A binder for this site on a glutaredoxin domain-containing protein from Actinomycetes faces a mixed chemical problem. Acidic and basic side chains lie among hydrophobic patches, so it must match charges while also covering nonpolar surface.

The target sequence is: MSNVTIYATDWCPYCKALLRGLEGQEFDLIDVDQDEEAGEWVKSVNNGNRVVPTVLFSDGTHATNPPAAEVIAKLEALA

The starting antibody Fv is: VH: QVKLVQSGAEVKKPGASVKVSCKASGYNFGYDSVAWVRQAPGQGLEWIGEIALFFRRTNYAQKFQGRATMTADTSTSTVYMELSSLRSEDTAVYYCARVNLNGYRMDVWGQGTTVTVSS VL: DIQMTQSPSSLSASVGDRVTITCQASQDIDGGLNWYQQKPGKAPKLLIYYASRLQSGVPSRFSGSGSGTDYTFTISSLQPEDIATYYCQQDYGILSTFGGGTKVEIK

A model of the two together, with the target as the first chain:
């Protein structure tokens, strides 16, 4: 299990940008269009909106559409 | 090593179909996507579409919608691209390429399959 | 569809020259742009991805830059083995597109 899970879709350019920026990092990926529970969680942390990418860290914190540098910095802190 | 090995050359008549295979090895087949790109003699590269294995979706350029069909066989780690209702302008070299999801780039290419459509 | 306008369509340069190729996208593609080299009879080879990142094993004389709609590919000192056709490709949208290509020759 990695220290971060990326909730994403294939039709989202912001998801593509985040994944491009996270090259070399270990992460788990969830397709919110295939996982109803994941979709509901994403809405629950985004005021009822299905906003992607949404990122969940192993310490229970989350970020909505973060820049890759923010994710990398957090992963370094969690190591 | 990541490798993509394509099926051999095909000669077809107008109106027929062709199915090109692309066997993958050396990576997580079900994670990264496979794109198909063709090149007619003396012409540039033309993106046909991709099969997004992780996302369970196929996406086709508008020009090929309705004629191209991409499928995968996970037991053999093989992707197929079928093009129907062939015309002479479909004569081209057809390439498969791995789309690396951790960078969104076509970083490994098959050797190409020449498809010739002639009467 | 996102259109990619690549310039020039061909060029001739001397060994050692700086070569510059540009691609313009019909909309902002946020750096979702890759550059490929293709030699006759061969499959394309990835050189640059995400506008400016060098693919492993690619010589450092190749570079990319740009943002928004305007992207540039540079060969800092042209070598004989760099004779090829170069293509840009956007992978920002769900449907990808290539530029028209630039044929590079030694004069």
């Amino acid at each position: 299990m990695s220290n971060v899970t990326i909730y994403a879709t294939d039709w989202c350019p912001y998801c593509k940008a985040l994944l491009r920026g996270l090259e070399g990092q270990e992460f788990d990926l969830i397709d919110v269009d295939q996982d109803e529970e994941a979709g509901e969680w994403v809405k629950s942390v985004n005021n009822g909106n299905r906003v992607v990418p949404t990122v969940l860290f192993s310490d229970g914190t989350h970020a909505t559409n973060p820049p890759a540098a923010e994710v990398i910095a957090k992963l370094e802190a969690l190591a | 090593q990541v490798k993509l090995v394509q099926s051999g050359a095909e000669v077809k008549k107008p109106g027929a179909s062709v199915k090109v295979s692309c066997k993958a090895s050396g990576y997580n087949f079900g994670y990264d996507s496979v794109a198909w790109v063709r090149q007619a003699p003396g012409q540039g590269l033309e993106w046909i579409g991709e099969i997004a294995l992780f996302f369970r979706r196929t996406n086709y350029a508008q020009k090929f919608q309705g004629r191209a069909t991409m499928t995968a066989d996970t037991s053999t780690s093989t992707v197929y691209m079928e093009l129907s209702s062939l015309r002479s302008e479909d004569t081209a070299v057809y390439y498969c390429a791995r789309v690396n999801l951790n960078g969104y780039r076509m970083d490994v290419w098959g050797q190409g399959t020449t498809v010739t459509v002639s009467s | 569809d996102i259109q990619m306008t690549q310039s020039p369509s061909s060029l001739s340069a001397s060994v050692g020259d700086r070569v510059t190729i540009t691609c313009q996208a019909s909309q902002d593609i946020d750096g979702g742009l890759n550059w490929y080299q293709q030699k006759p009879g061969k499959a394309p080879k990835l050189l640059i991805y995400y506008a400016s990142r060098l693919q492993s094993g690619v010589p450092s004389r190749f570079s990319g830059s740009g943002s928004g709609t305007d992207y540039t590919f540079t060969i800092s000192s042209l070598q004989p083995e760099d004779i090829a056709t170069y293509y840009c490709q956007q992978d920002y949208g769900i449907l990808s597109t290539f530029g028209g290509g630039t044929k590079v020759e030694i004069k």

Numbering runs sequentially along each chain. Every structure and every effect on binding here is a computational judgment, not a measurement.

Q: Would heavy R105->K with light D30->T be a step backward?

A: No, a predicted step forward, and both swaps stay. In CDR-H3, lysine keeps arginine's salt bridge to target E23. In CDR-L1, threonine gives up a faint touch on target A17. Light D91 also moves its salt bridge from target K16 to R20. This variant cannot separate the two swaps.

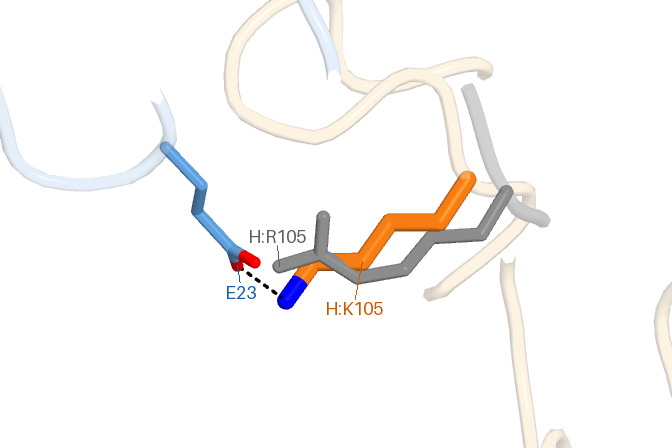
Heavy R105->K beside target E23, with the old side chain gray, the new one orange and target residues blue. In every panel, a dashed line is a polar contact in that particular model; the discussion ignores those that don't recur across predictions.

Q: After light Y49->I and light G93->S, does the binder attach better?

A: Yes, it is predicted to, and both are carried forward. Framework position 49 loses its hydrogen bond to target E23 but still rests against it. Position 93, in CDR-L3, keeps its backbone hydrogen bond to target K16. Heavy N102 and G103 gain hydrogen bonds to the backbone of target Q25 and L19, so CDR-H3 may sit better.

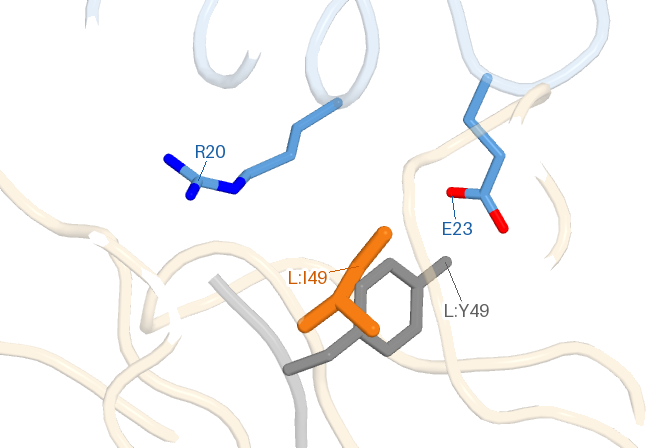
Light Y49->I with target R20 and E23.

Q: Does heavy N102->Q with light I49->Y damage the interface?

A: Yes, modelled binding suffers, so neither is kept. Tyrosine regains its hydrogen bond to target E23. The longer glutamine in CDR-H3 reaches target F27 and holds the G24 backbone but lets go of Q25, while heavy G103 loses its bond to target L19. Either swap could be unsettling the loop.

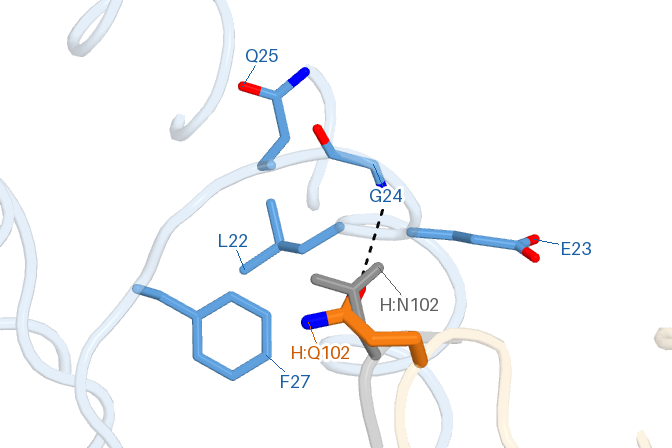
Heavy N102->Q with target E23, G24, Q25 and F27.

Q: What would you expect from light Y92->W?

A: Expect stronger binding, probably, and the swap stays. Tyrosine in CDR-L3 lies against target P13, whereas tryptophan covers both P13 and Y14. Its broader face plausibly buries more of these two rings.

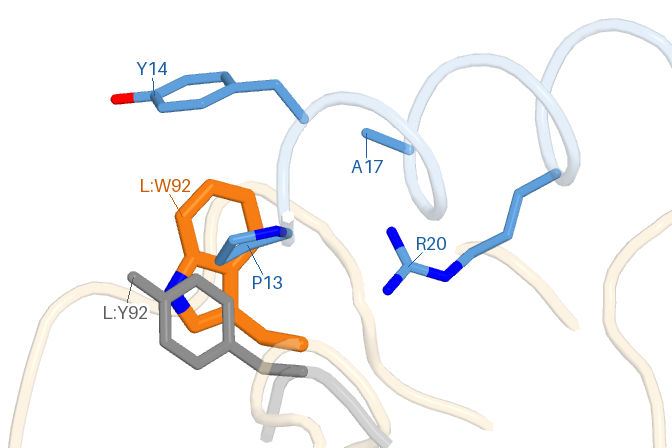
Light Y92->W with target P13, Y14, A17 and R20.

Q: Is light I49->V a help, a hindrance or neither?

A: A predicted hindrance, so isoleucine stays. Valine, one carbon smaller, no longer holds contact with target E23, and light Y50 and R53 lose their contacts with target G21. Isoleucine's extra reach seems to support this edge of the interface.

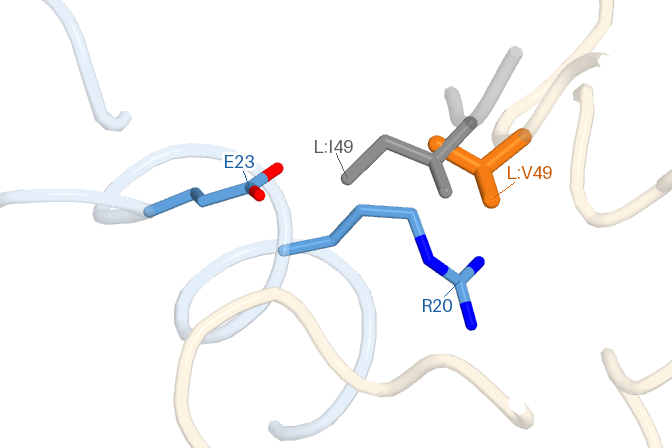
Light I49->V with target R20 and E23.

Q: Would heavy R57->H with light I94->R set the binder back?

A: Yes, predicted binding worsens, and both are dropped. In CDR-H2, histidine still touches target D10 but loses arginine's salt bridges to D10 and D33. In CDR-L3, the new arginine keeps contact with target W11 but leaves D10. Histidine is shorter and mostly neutral, a likely cause, though the swaps are not tested apart.

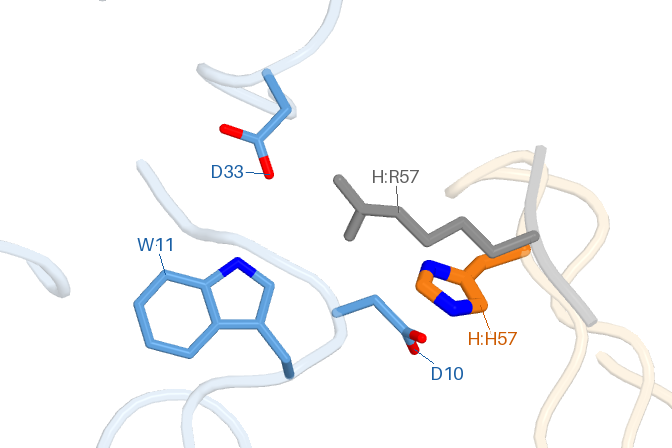
Heavy R57->H with target D10, W11 and D33.

Q: Does the binder attach better after light S93->G?

A: Yes, the prediction improves, and glycine returns. Both residues bond to target K16 through their backbone, so the contacts do not explain the gain. The result suggests that light Y49->I drove the earlier paired improvement.

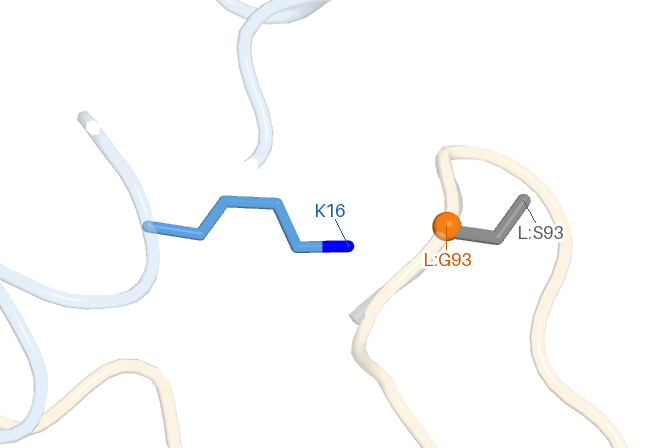
Light S93->G beside target K16.

Q: Can you tell me whether heavy L101->Q harms the interface?

A: Yes, predicted binding suffers badly, so leucine stays. This CDR-H3 leucine only grazes target L19, F27 and L29, and glutamine actually makes firmer contact with L29. A polar amide may be costly to bury among these hydrophobic residues, or leucine may help shape the loop.

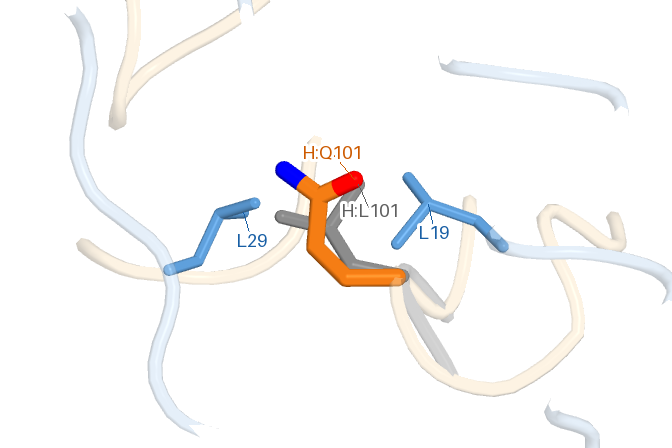
Heavy L101->Q with target L19 and L29.

Q: What should we expect if light W92->D is applied?

A: Expect weaker binding, likely, so tryptophan stays. Aspartate only brushes target P13 and R20, leaves Y14, and makes no salt bridge in return. Together with the tyrosine result, this suggests the position rewards a broad aromatic face.

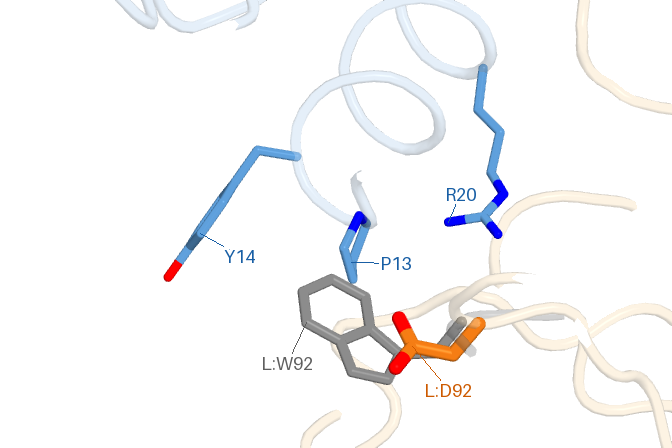
Light W92->D with target P13, Y14 and R20.

Q: What is your verdict on light Y50->F?

A: Neither help nor hindrance in the prediction, and tyrosine is retained. Both CDR-L2 rings lie against target R20 and G21, so the hydroxyl appears dispensable.

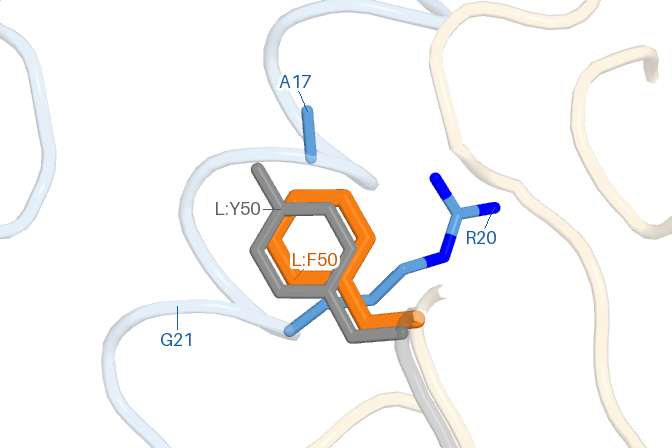
Light Y50->F with target A17, R20 and G21.

Q: Would heavy K105->R be a step backward?

A: Yes, computed binding worsens, and lysine stays. Both residues touch target E23 and form a salt bridge with it, so the contacts leave the difference unexplained. This lone reversal does suggest that lysine contributed to the first variant's gain.

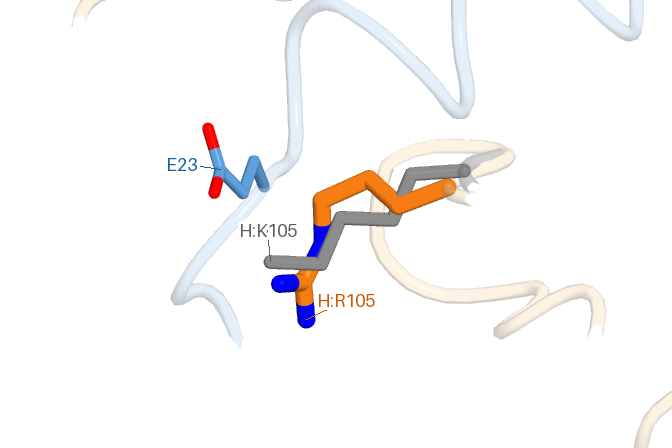
Heavy K105->R beside target E23.

Q: After heavy G103->D, does the binder hold the target better?

A: No, it is predicted to attach far less well, and glycine stays. Glycine bonds backbone to backbone with target L19, while the variant cannot be placed reliably on the target. So close an approach may leave no room for a side chain, and target E23 could repel an acidic one.

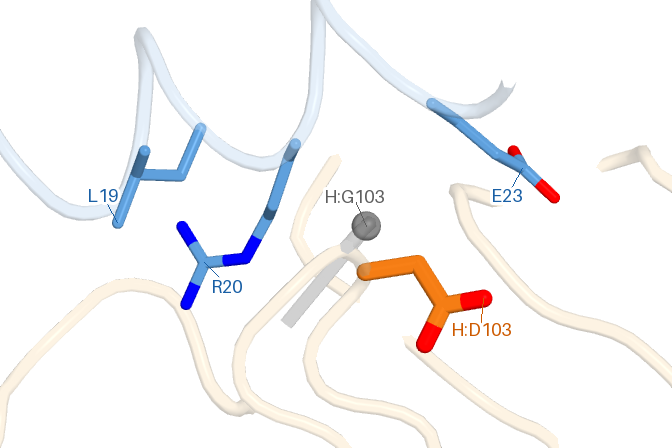
Heavy G103->D with target L19, R20 and E23.

Q: Does heavy F55->E with light R53->D damage the interface?

A: Yes, severely in the prediction, and both are dropped. No dependable binding geometry emerges. The CDR-H2 phenylalanine covers target T9, D10 and D31, where glutamate would face like charges. The CDR-L2 arginine bonds to the backbone of target R20 and G21, a role aspartate is ill suited to. Either could be responsible.

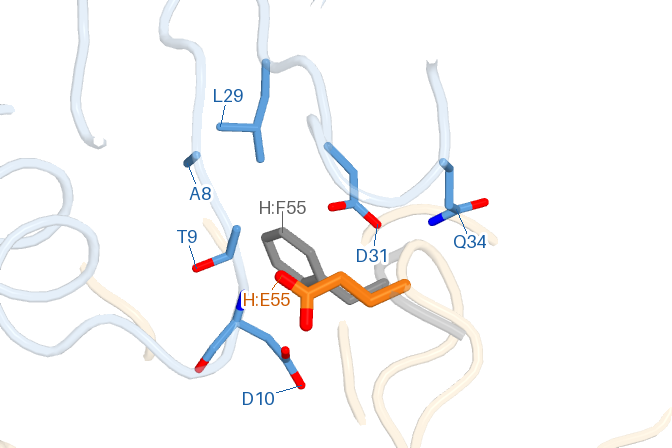
Heavy F55->E, overlaid on the earlier design's pose, with target T9, D10, L29 and D31.

Q: What would you expect with light G93->V?

A: Expect weaker binding, probably, so glycine stays. The backbone bond to target K16 survives. Since serine also trails glycine, the loop may need glycine's flexibility or small size.

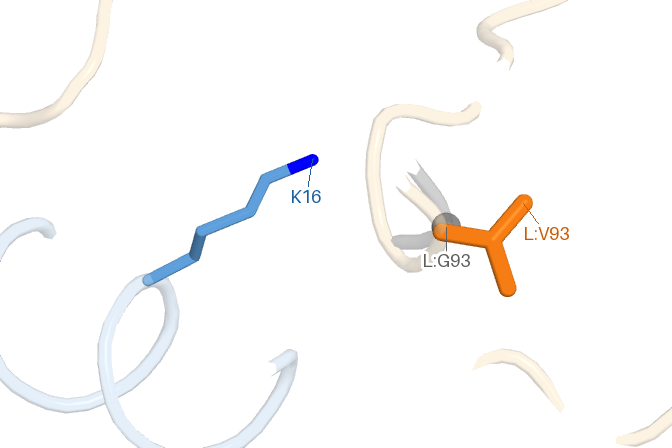
Light G93->V beside target K16.

Q: Is heavy F55->T with light Y50->H a help, a hindrance or neither?

A: A large predicted hindrance, and neither is kept. The variant's placement is too uncertain to read contacts. Threonine removes the ring over target T9, D10 and D31, and histidine puts a smaller, more polar ring by target R20 and G21. Both variants lacking heavy F55 fare very poorly, but each carries another swap.

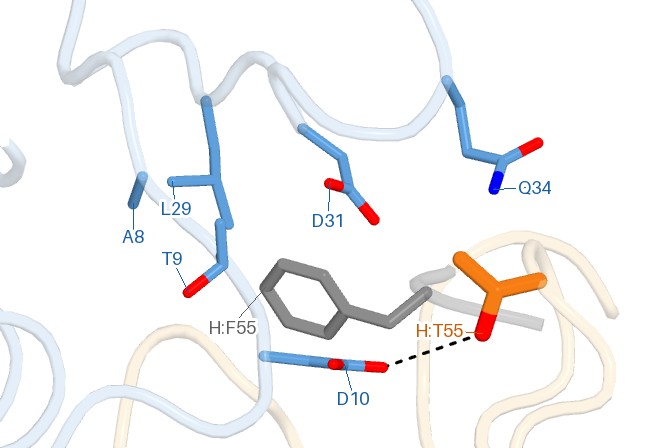
Heavy F55->T with target T9, D10, L29 and D31.

Q: Would heavy G103->Q with light I49->Y move the binder backward?

A: Yes, far backward in the prediction, so both are dropped. Both new side chains touch target E23, and tyrosine hydrogen-bonds to it. However, position 103 loses its bond to target L19, heavy N102 releases target G24 and Q25, and heavy R57 loses its salt bridge to target D33. A neutral side chain may also displace CDR-H3, though tyrosine could share the blame.

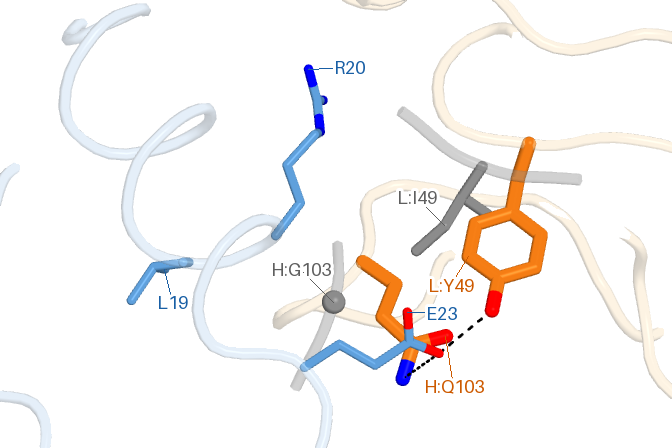
Heavy G103->Q and light I49->Y with target L19, R20 and E23.

Q: Does the binder attach better after heavy F54->Q and heavy G103->Y?

A: No, predicted binding is much poorer, with no trustworthy placement, and neither is kept. Glutamine removes the CDR-H2 ring lying along target L29, I30 and D31, while tyrosine adds bulk where glycine meets target L19. Every variant replacing heavy G103 fares very poorly, so the cost of losing heavy F54 remains unclear.

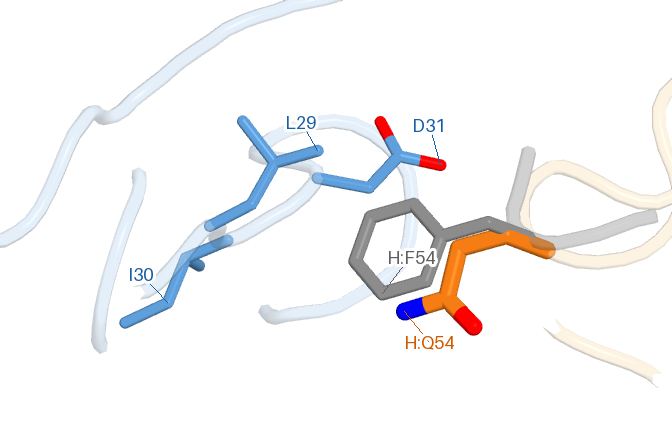
Heavy F54->Q, overlaid on the earlier design's pose, with target L29, I30 and D31.

The best design overall carries heavy R105->K and light D30->T, Y49->I and Y92->W. It is predicted to bind far better than the start, with a confidently modelled interface.

Its sequence is: VH: QVKLVQSGAEVKKPGASVKVSCKASGYNFGYDSVAWVRQAPGQGLEWIGEIALFFRRTNYAQKFQGRATMTADTSTSTVYMELSSLRSEDTAVYYCARVNLNGYKMDVWGQGTTVTVSS VL: DIQMTQSPSSLSASVGDRVTITCQASQDITGGLNWYQQKPGKAPKLLIIYASRLQSGVPSRFSGSGSGTDYTFTISSLQPEDIATYYCQQDWGILSTFGGGTKVEIK

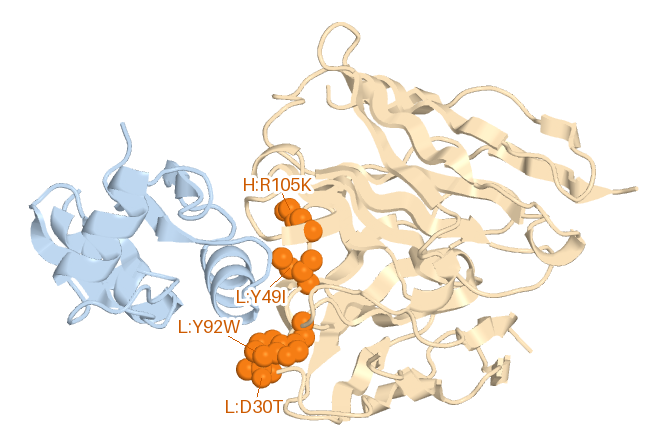
The final complex, with the target pale blue, the binder pale orange and side chains that differ from the start as orange spheres.

The predictions favor a binder whose CDR-H3 hugs the target backbone, with glycine at heavy 103 against target L19 and hydrophobic leucine at heavy 101. At target E23 they prefer lysine at heavy 105 and isoleucine at light 49. They also favor tryptophan at light 92 over target P13 and Y14, glycine at light 93 by target K16, and either tyrosine or phenylalanine at light 50.

Paired swaps give less certain support for keeping the rings of heavy F54 and F55, heavy R57 at target D10 and D33, and heavy N102 and light R53 against the target backbone. The predictions argue against adding side chains at either glycine, making heavy 101 polar, shrinking light 49 or 92, and placing acids near the target's own.